# Nanobody variants against an AlpA family transcriptional regulator

Target, an AlpA family regulator from Gammaproteobacteria: MNHEQKEKYLSDRELASRYEVSRVTPWRWAKKGAFPTPVKLGPNCTRWKLSDVENWEAGKAGVA

Starting nanobody (VHH): QVQLVESGGGLVQAGGSLRLSCAASGFTFRIFVTGWYRQAPGKQRELVAAIFIKGRIVYADFVEGRFTISRGNAKNTVYLQMNSLSVEDTAVYYCATVVITDLEVGGLYWGQGTQVTVSS

The site spans two largely helical stretches of the target, R18 to A34 and E54 to V63. It mixes aromatic residues (Y19, W29, W56) with acidic ones (E20, E54, E57) and basic ones (R18, R28, K32, K60). Residues are numbered sequentially along each chain, without an antibody numbering scheme. All structures and binding outcomes here are computed, and none is measured.

## 1. R30N

The CDR1 edit R30N leaves predicted binding about the same, and the starting design remains the parent sequence. Arginine lies against target E20 and hydrogen-bonds to its backbone. Asparagine gives up the packing but keeps the bond, which may be the more useful contact. Binder D102 also gains hydrogen bonds to target S22 and R28, possibly offsetting a loss.

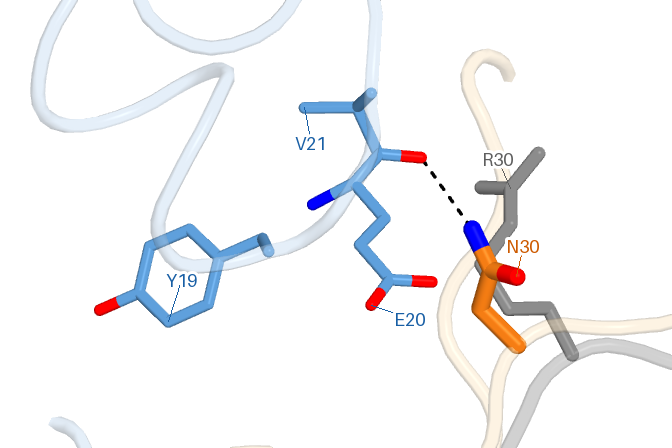
R30N beside target Y19, E20 and V21, with the old side chain gray, the new one orange and target residues blue. In every panel, a dashed line is a polar contact in that particular model; the text counts only contacts that most of the models share.

## 2. F52N and V105L

Combining F52N in CDR2 with V105L in CDR3 is predicted to impair binding. In the parent sequence, F52 rests on target E57, and V105 sits against target W29, W56 and K60. The variant cannot be placed reliably on the target. Loss of the aromatic ring or crowding by the larger leucine could be responsible.

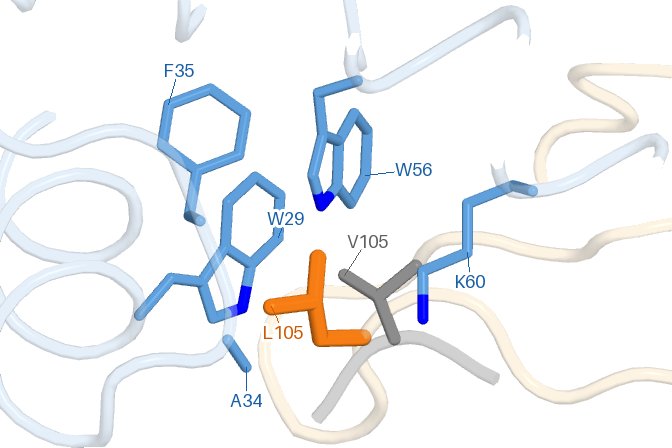
V105L among target W29, A34, F35, W56 and K60.

## 3. F52T and D102Y

With F52T in CDR2 and D102Y in CDR3, the variant ranks worse. The edits remove the ring that covers target E57 and the carboxylate that hydrogen-bonds to target T25. No dependable model of the complex emerges, so the new contacts are unknown and neither edit can be singled out.

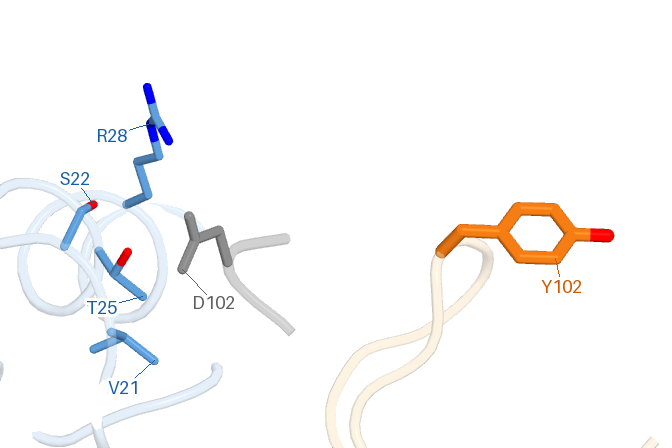
D102Y near target V21, S22, T25 and R28, with the variant laid onto the parent sequence's pose.

## 4. K54F

K54F, in CDR2, is predicted to boost binding greatly, and this variant becomes the parent sequence. Lysine forms a salt bridge with target E20 but also lies against the positively charged target R18. Phenylalanine instead contacts target R18, Y19 and E57. Removing a positive charge beside R18 plausibly outweighs the lost salt bridge.

Nearby, binder R30 gains a hydrogen bond to the backbone of target Y19, and binder R56 gains one to that of target E54. Binder L47 and I53 lose packing contacts.

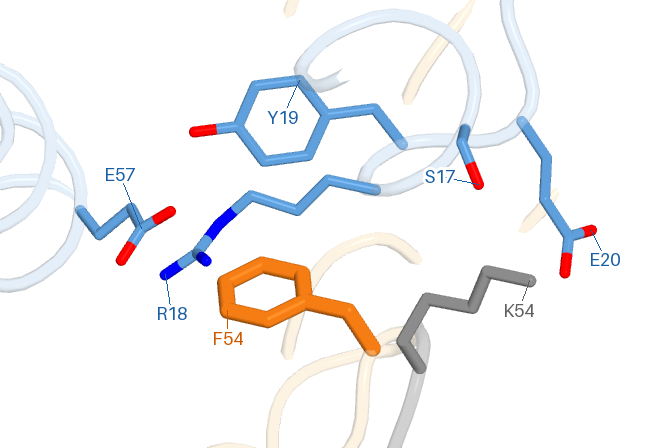
K54F with target S17, R18, Y19, E20 and E57.

## 5. V105A

The CDR3 edit V105A ranks far worse than the new parent sequence. Alanine still reaches target W29 and W56, and its backbone still hydrogen-bonds to target K60, but it no longer packs against that lysine. Valine's branched side chain probably fills the nonpolar space between the tryptophans and the lysine's hydrocarbon stem in a way that a methyl group cannot.

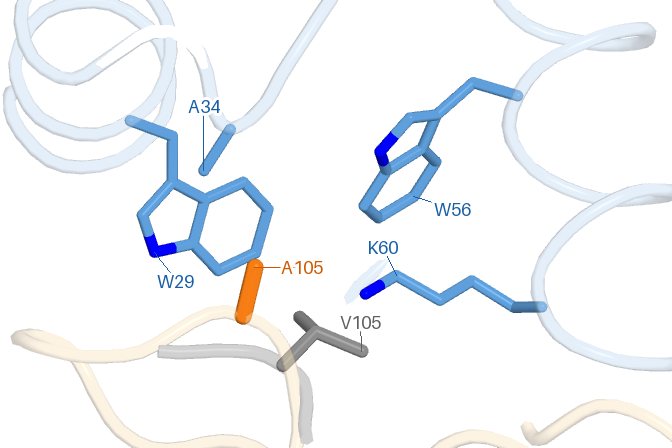
V105A among target W29, A34, W56 and K60.

## 6. V33E and L103D

Together, V33E in CDR1 and L103D in CDR3 are predicted to diminish binding sharply. Binder V33 only grazes target K60 and A61, as L103 does target W29 and K32. The variant has no reliable docked position. Although each new acid replaces a residue near a target lysine, the cost of stripping water from a carboxylate may exceed any attraction.

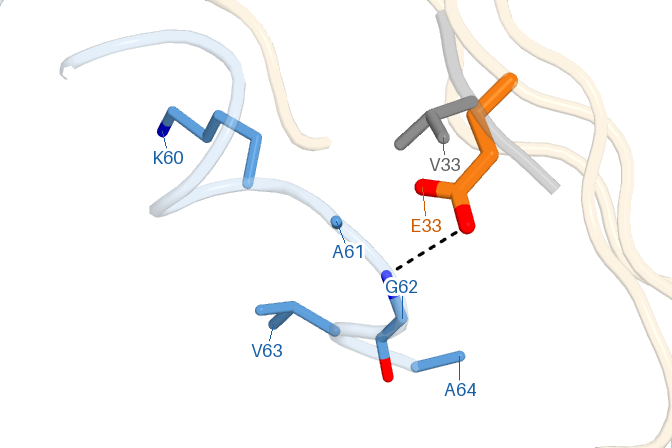
V33E beside the target segment from K60 to A64.

## 7. F54R

A large drop in predicted binding follows F54R in CDR2. Arginine stays against target R18 and adds a hydrogen bond to the backbone of target S17, but loses the ring's contacts with target Y19 and E57. Binder R56 also releases target E54. Both lysine and arginine thus rank far below phenylalanine, suggesting that a positive charge here is a poor neighbor for target R18.

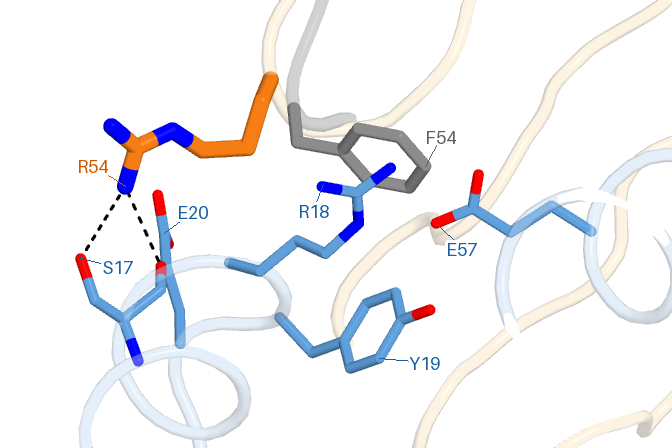
F54R with target S17, R18, Y19, E20 and E57.

## 8. V33L and A96E

The variant carrying V33L in CDR1 and A96E in CDR3 ranks worse. Leucine makes fuller contact with target K60 and A61 than valine does, while binder F52 loses target A61 and binder R30 loses its bond to target Y19. Position 96 has no lasting target contact in either form. Leucine may displace its neighbors, or glutamate may disturb the base of CDR3.

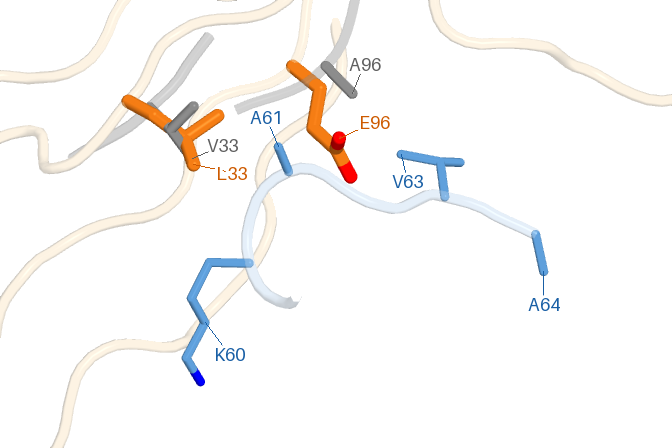
V33L and A96E with target K60, A61, V63 and A64.

## 9. R56K and I100L

R56K in CDR2, paired with I100L in CDR3, is predicted to impair binding. Arginine lies along target E54, hydrogen-bonds to its backbone and forms a salt bridge with target E57, whereas lysine hardly reaches either. Isoleucine's packing against target V21 and W29 likewise gives way to glancing contact with target Y19 and V21. Both edits preserve chemical class, so reach and shape appear to matter at one or both positions.

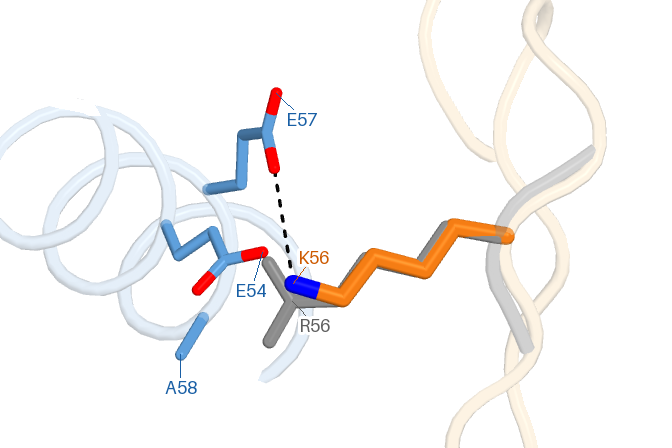
R56K beside target E54, E57 and A58.

## 10. V98L and D102R

The CDR3 edits V98L and D102R give a variant that ranks far worse. Leucine engages target E57, K60 and A61, where valine merely brushes K60. Aspartate lies loosely by target T25, R28 and W29, and arginine just as loosely by V21 and W29. The nanobody shifts, costing R30 its bonds to the target backbone and F32 its contact with target W56. Added bulk at 98 or a positive charge near target R28 could drive the move.

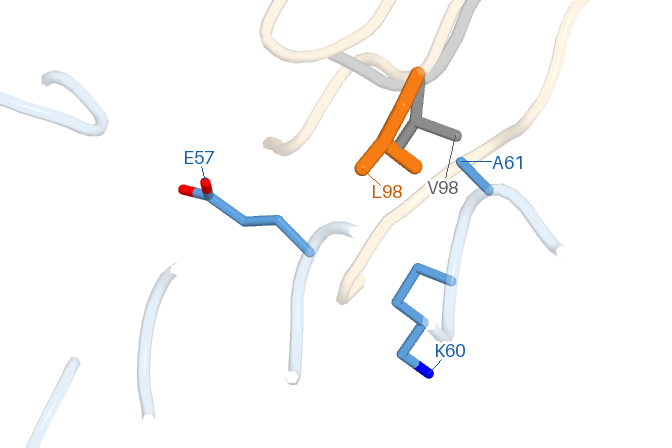
V98L near target E57, K60 and A61, with the old binder laid onto the new pose.

## 11. R56H and L108I

Introducing R56H in CDR2 and L108I in CDR3 is predicted to diminish binding. Histidine, shorter and mostly neutral, keeps none of arginine's interactions with target E54 and E57. Isoleucine settles against target V63, which leucine only skims. As in variant 9, the decline accompanies a lost grip on the target glutamates, though the edit at 56 is again not isolated.

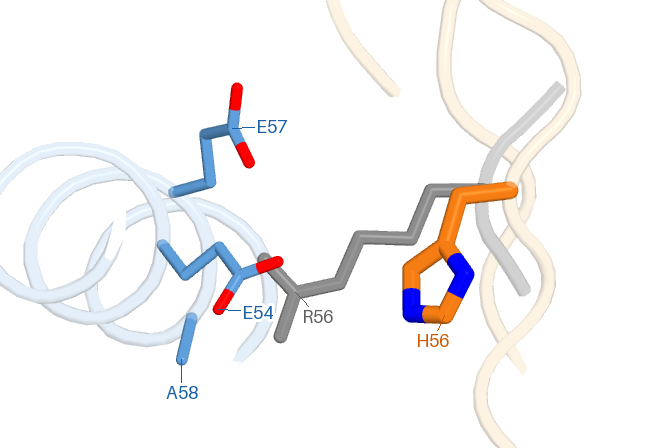
R56H beside target E54, E57 and A58.

## 12. R30Y

On its own, R30Y in CDR1 ranks far worse. Arginine hydrogen-bonds to the backbone of target Y19 and E20 and forms a salt bridge with E20, while tyrosine makes only marginal contact with E20. Since asparagine is tolerated in the starting design, a polar group placed to bond with this backbone may matter more than charge itself.

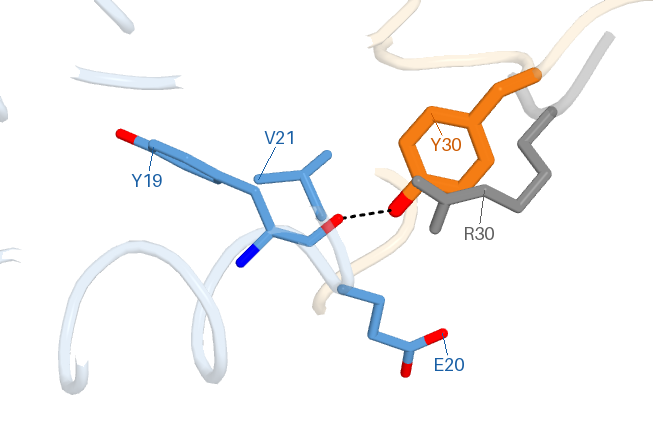
R30Y beside target Y19, E20 and V21.

## 13. R30V and F32Y

R30V and F32Y, both in CDR1, are predicted to impair binding severely. Valine touches target Y19 and E20, but its side chain cannot form arginine's hydrogen bonds. Tyrosine keeps phenylalanine's contacts with target Y19 and W56 and exchanges K60 for E57. The nanobody repositions, and its F54 leaves target Y19 and E57. Either the missing polar anchor or the added hydroxyl could explain this.

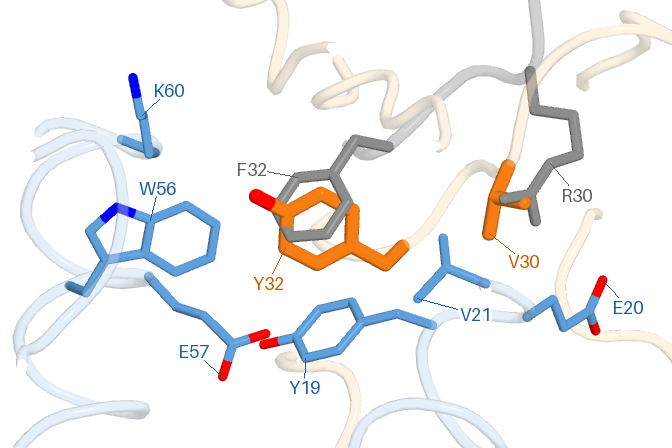
R30V and F32Y with target Y19, E20, V21, W56, E57 and K60.

## 14. F54S and L103Y

The combination of F54S in CDR2 and L103Y in CDR3 ranks better and becomes the parent sequence. Serine retains only the contact with target R18, but neighboring binder I53 regains target Y19 and E20. Where L103 sits loosely by target W29 and K32, Y103 hydrogen-bonds to them through its backbone, suggesting a better-seated loop.

Neither edit can take the credit alone. Still, a ring at 54 is evidently dispensable in this setting, and serine, like phenylalanine, puts no positive charge beside target R18.

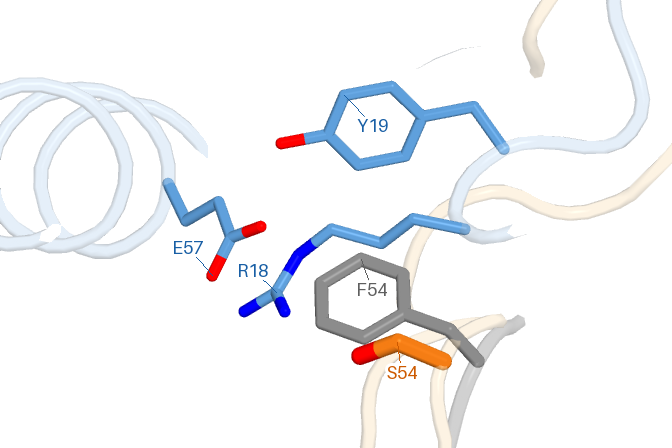
F54S with target R18, Y19 and E57.

## 15. F29G and V58I

F29G in CDR1 and V58I in CDR2 are predicted to improve binding, and both pass into the parent sequence. Isoleucine reaches target A58 and V63, a small nonpolar patch that the shorter valine does not steadily engage. Binder position 29 makes no persistent target contact before or after, so any effect of glycine is probably indirect.

Elsewhere, framework K75 gains a salt bridge with target E20, the backbone of binder T101 bonds to target W29, and binder Y103 leans on target R28. Binder I100 loses target Y19 and V21, and the backbone of binder D102 releases target W29.

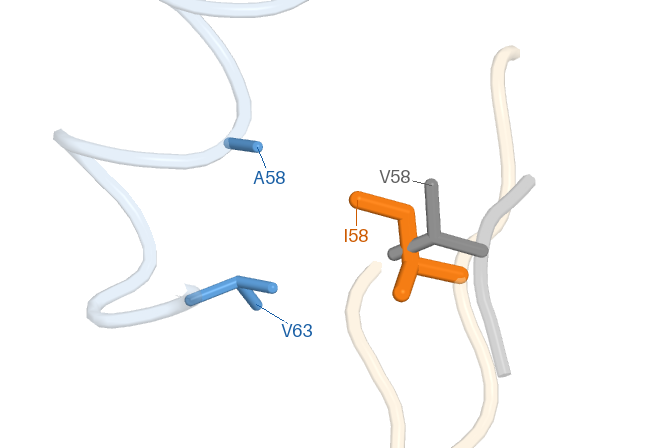
V58I beside target A58 and V63.

## 16. F52Y and R56F

The CDR2 edits F52Y and R56F are predicted to diminish binding greatly. Tyrosine preserves the ring contact with target E57 and adds a hydrogen bond to its backbone. Phenylalanine at 56, however, loses arginine's hold on target E54 and E57, and binder I58 comes away from target A58. Losing arginine is the likelier cause, in line with variants 9 and 11.

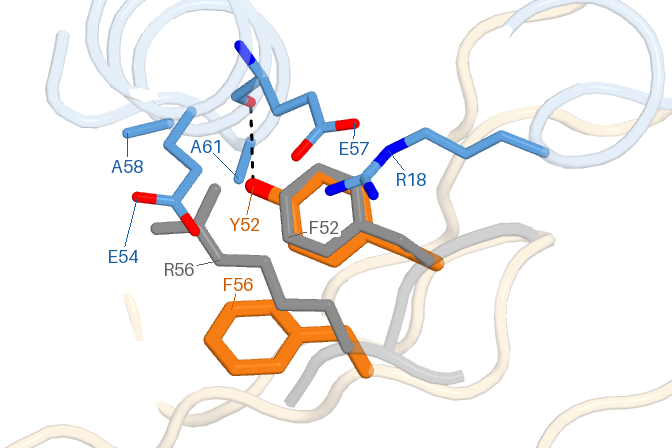
F52Y and R56F with target R18, E54, E57, A58 and A61.

## 17. I58V and T101S

With I58V in CDR2 and T101S in CDR3, the variant ranks far worse, and the parent sequence stands. Valine touches target V63 but no longer A58. Serine keeps threonine's backbone hydrogen bond to target W29. Looser packing or a more flexible CDR3 may contribute, but the small change in contacts does not explain so large a drop.

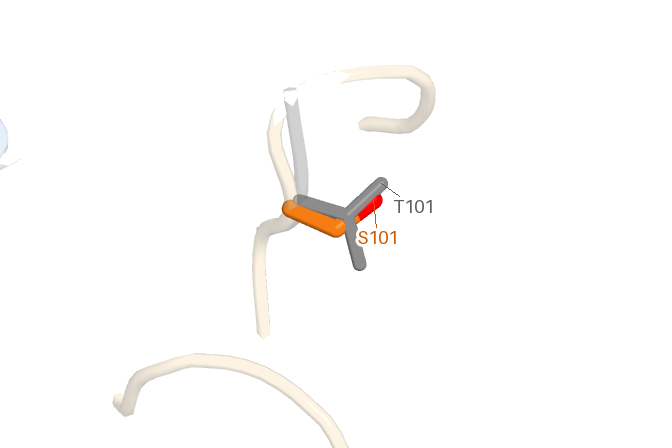
T101S, with no target residue close enough to be drawn.

## The best-ranked design

Variant 15 ranks best overall and far better than the start, from which it differs by F29G, K54S, V58I and L103Y. Its interface is predicted with confidence.

Its sequence: QVQLVESGGGLVQAGGSLRLSCAASGFTGRIFVTGWYRQAPGKQRELVAAIFISGRIIYADFVEGRFTISRGNAKNTVYLQMNSLSVEDTAVYYCATVVITDYEVGGLYWGQGTQVTVSS

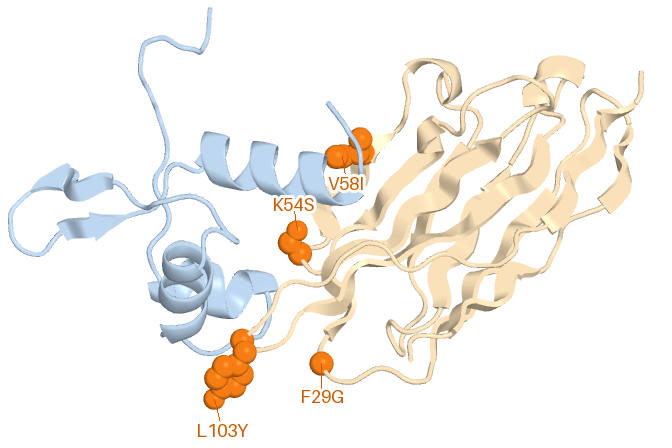
The whole final complex, with the target pale blue, the binder pale orange and side chains that differ from the start as orange spheres.

## What this target wants from a binder

The predictions favor well-placed polar anchors at the target's acidic patches. Binder position 30 suits a side chain that can hydrogen-bond to the backbone of target E20, as arginine and asparagine do. Position 56 suits arginine, which spans target E54 and E57; every variant replacing it ranks worse, although each carries another edit.

On the nonpolar surfaces, the predictions favor a close fit: valine at 105 against target W29, W56 and K60, phenylalanines at 32 and 52 over target Y19, W56 and E57, and isoleucine at 58 against target A58 and V63. Binder I100 to Y103 add packing and hydrogen bonds along target S22 to K32. Of these preferences, only that for valine at 105 rests on an isolated edit.

Beside target R18, the predictions favor an uncharged residue at binder position 54. The clearest things to avoid are lysine or arginine there, alanine at 105 and tyrosine at 30. Paired edits also caution against acids at 33 and 103, and against bulky replacements for binder D102.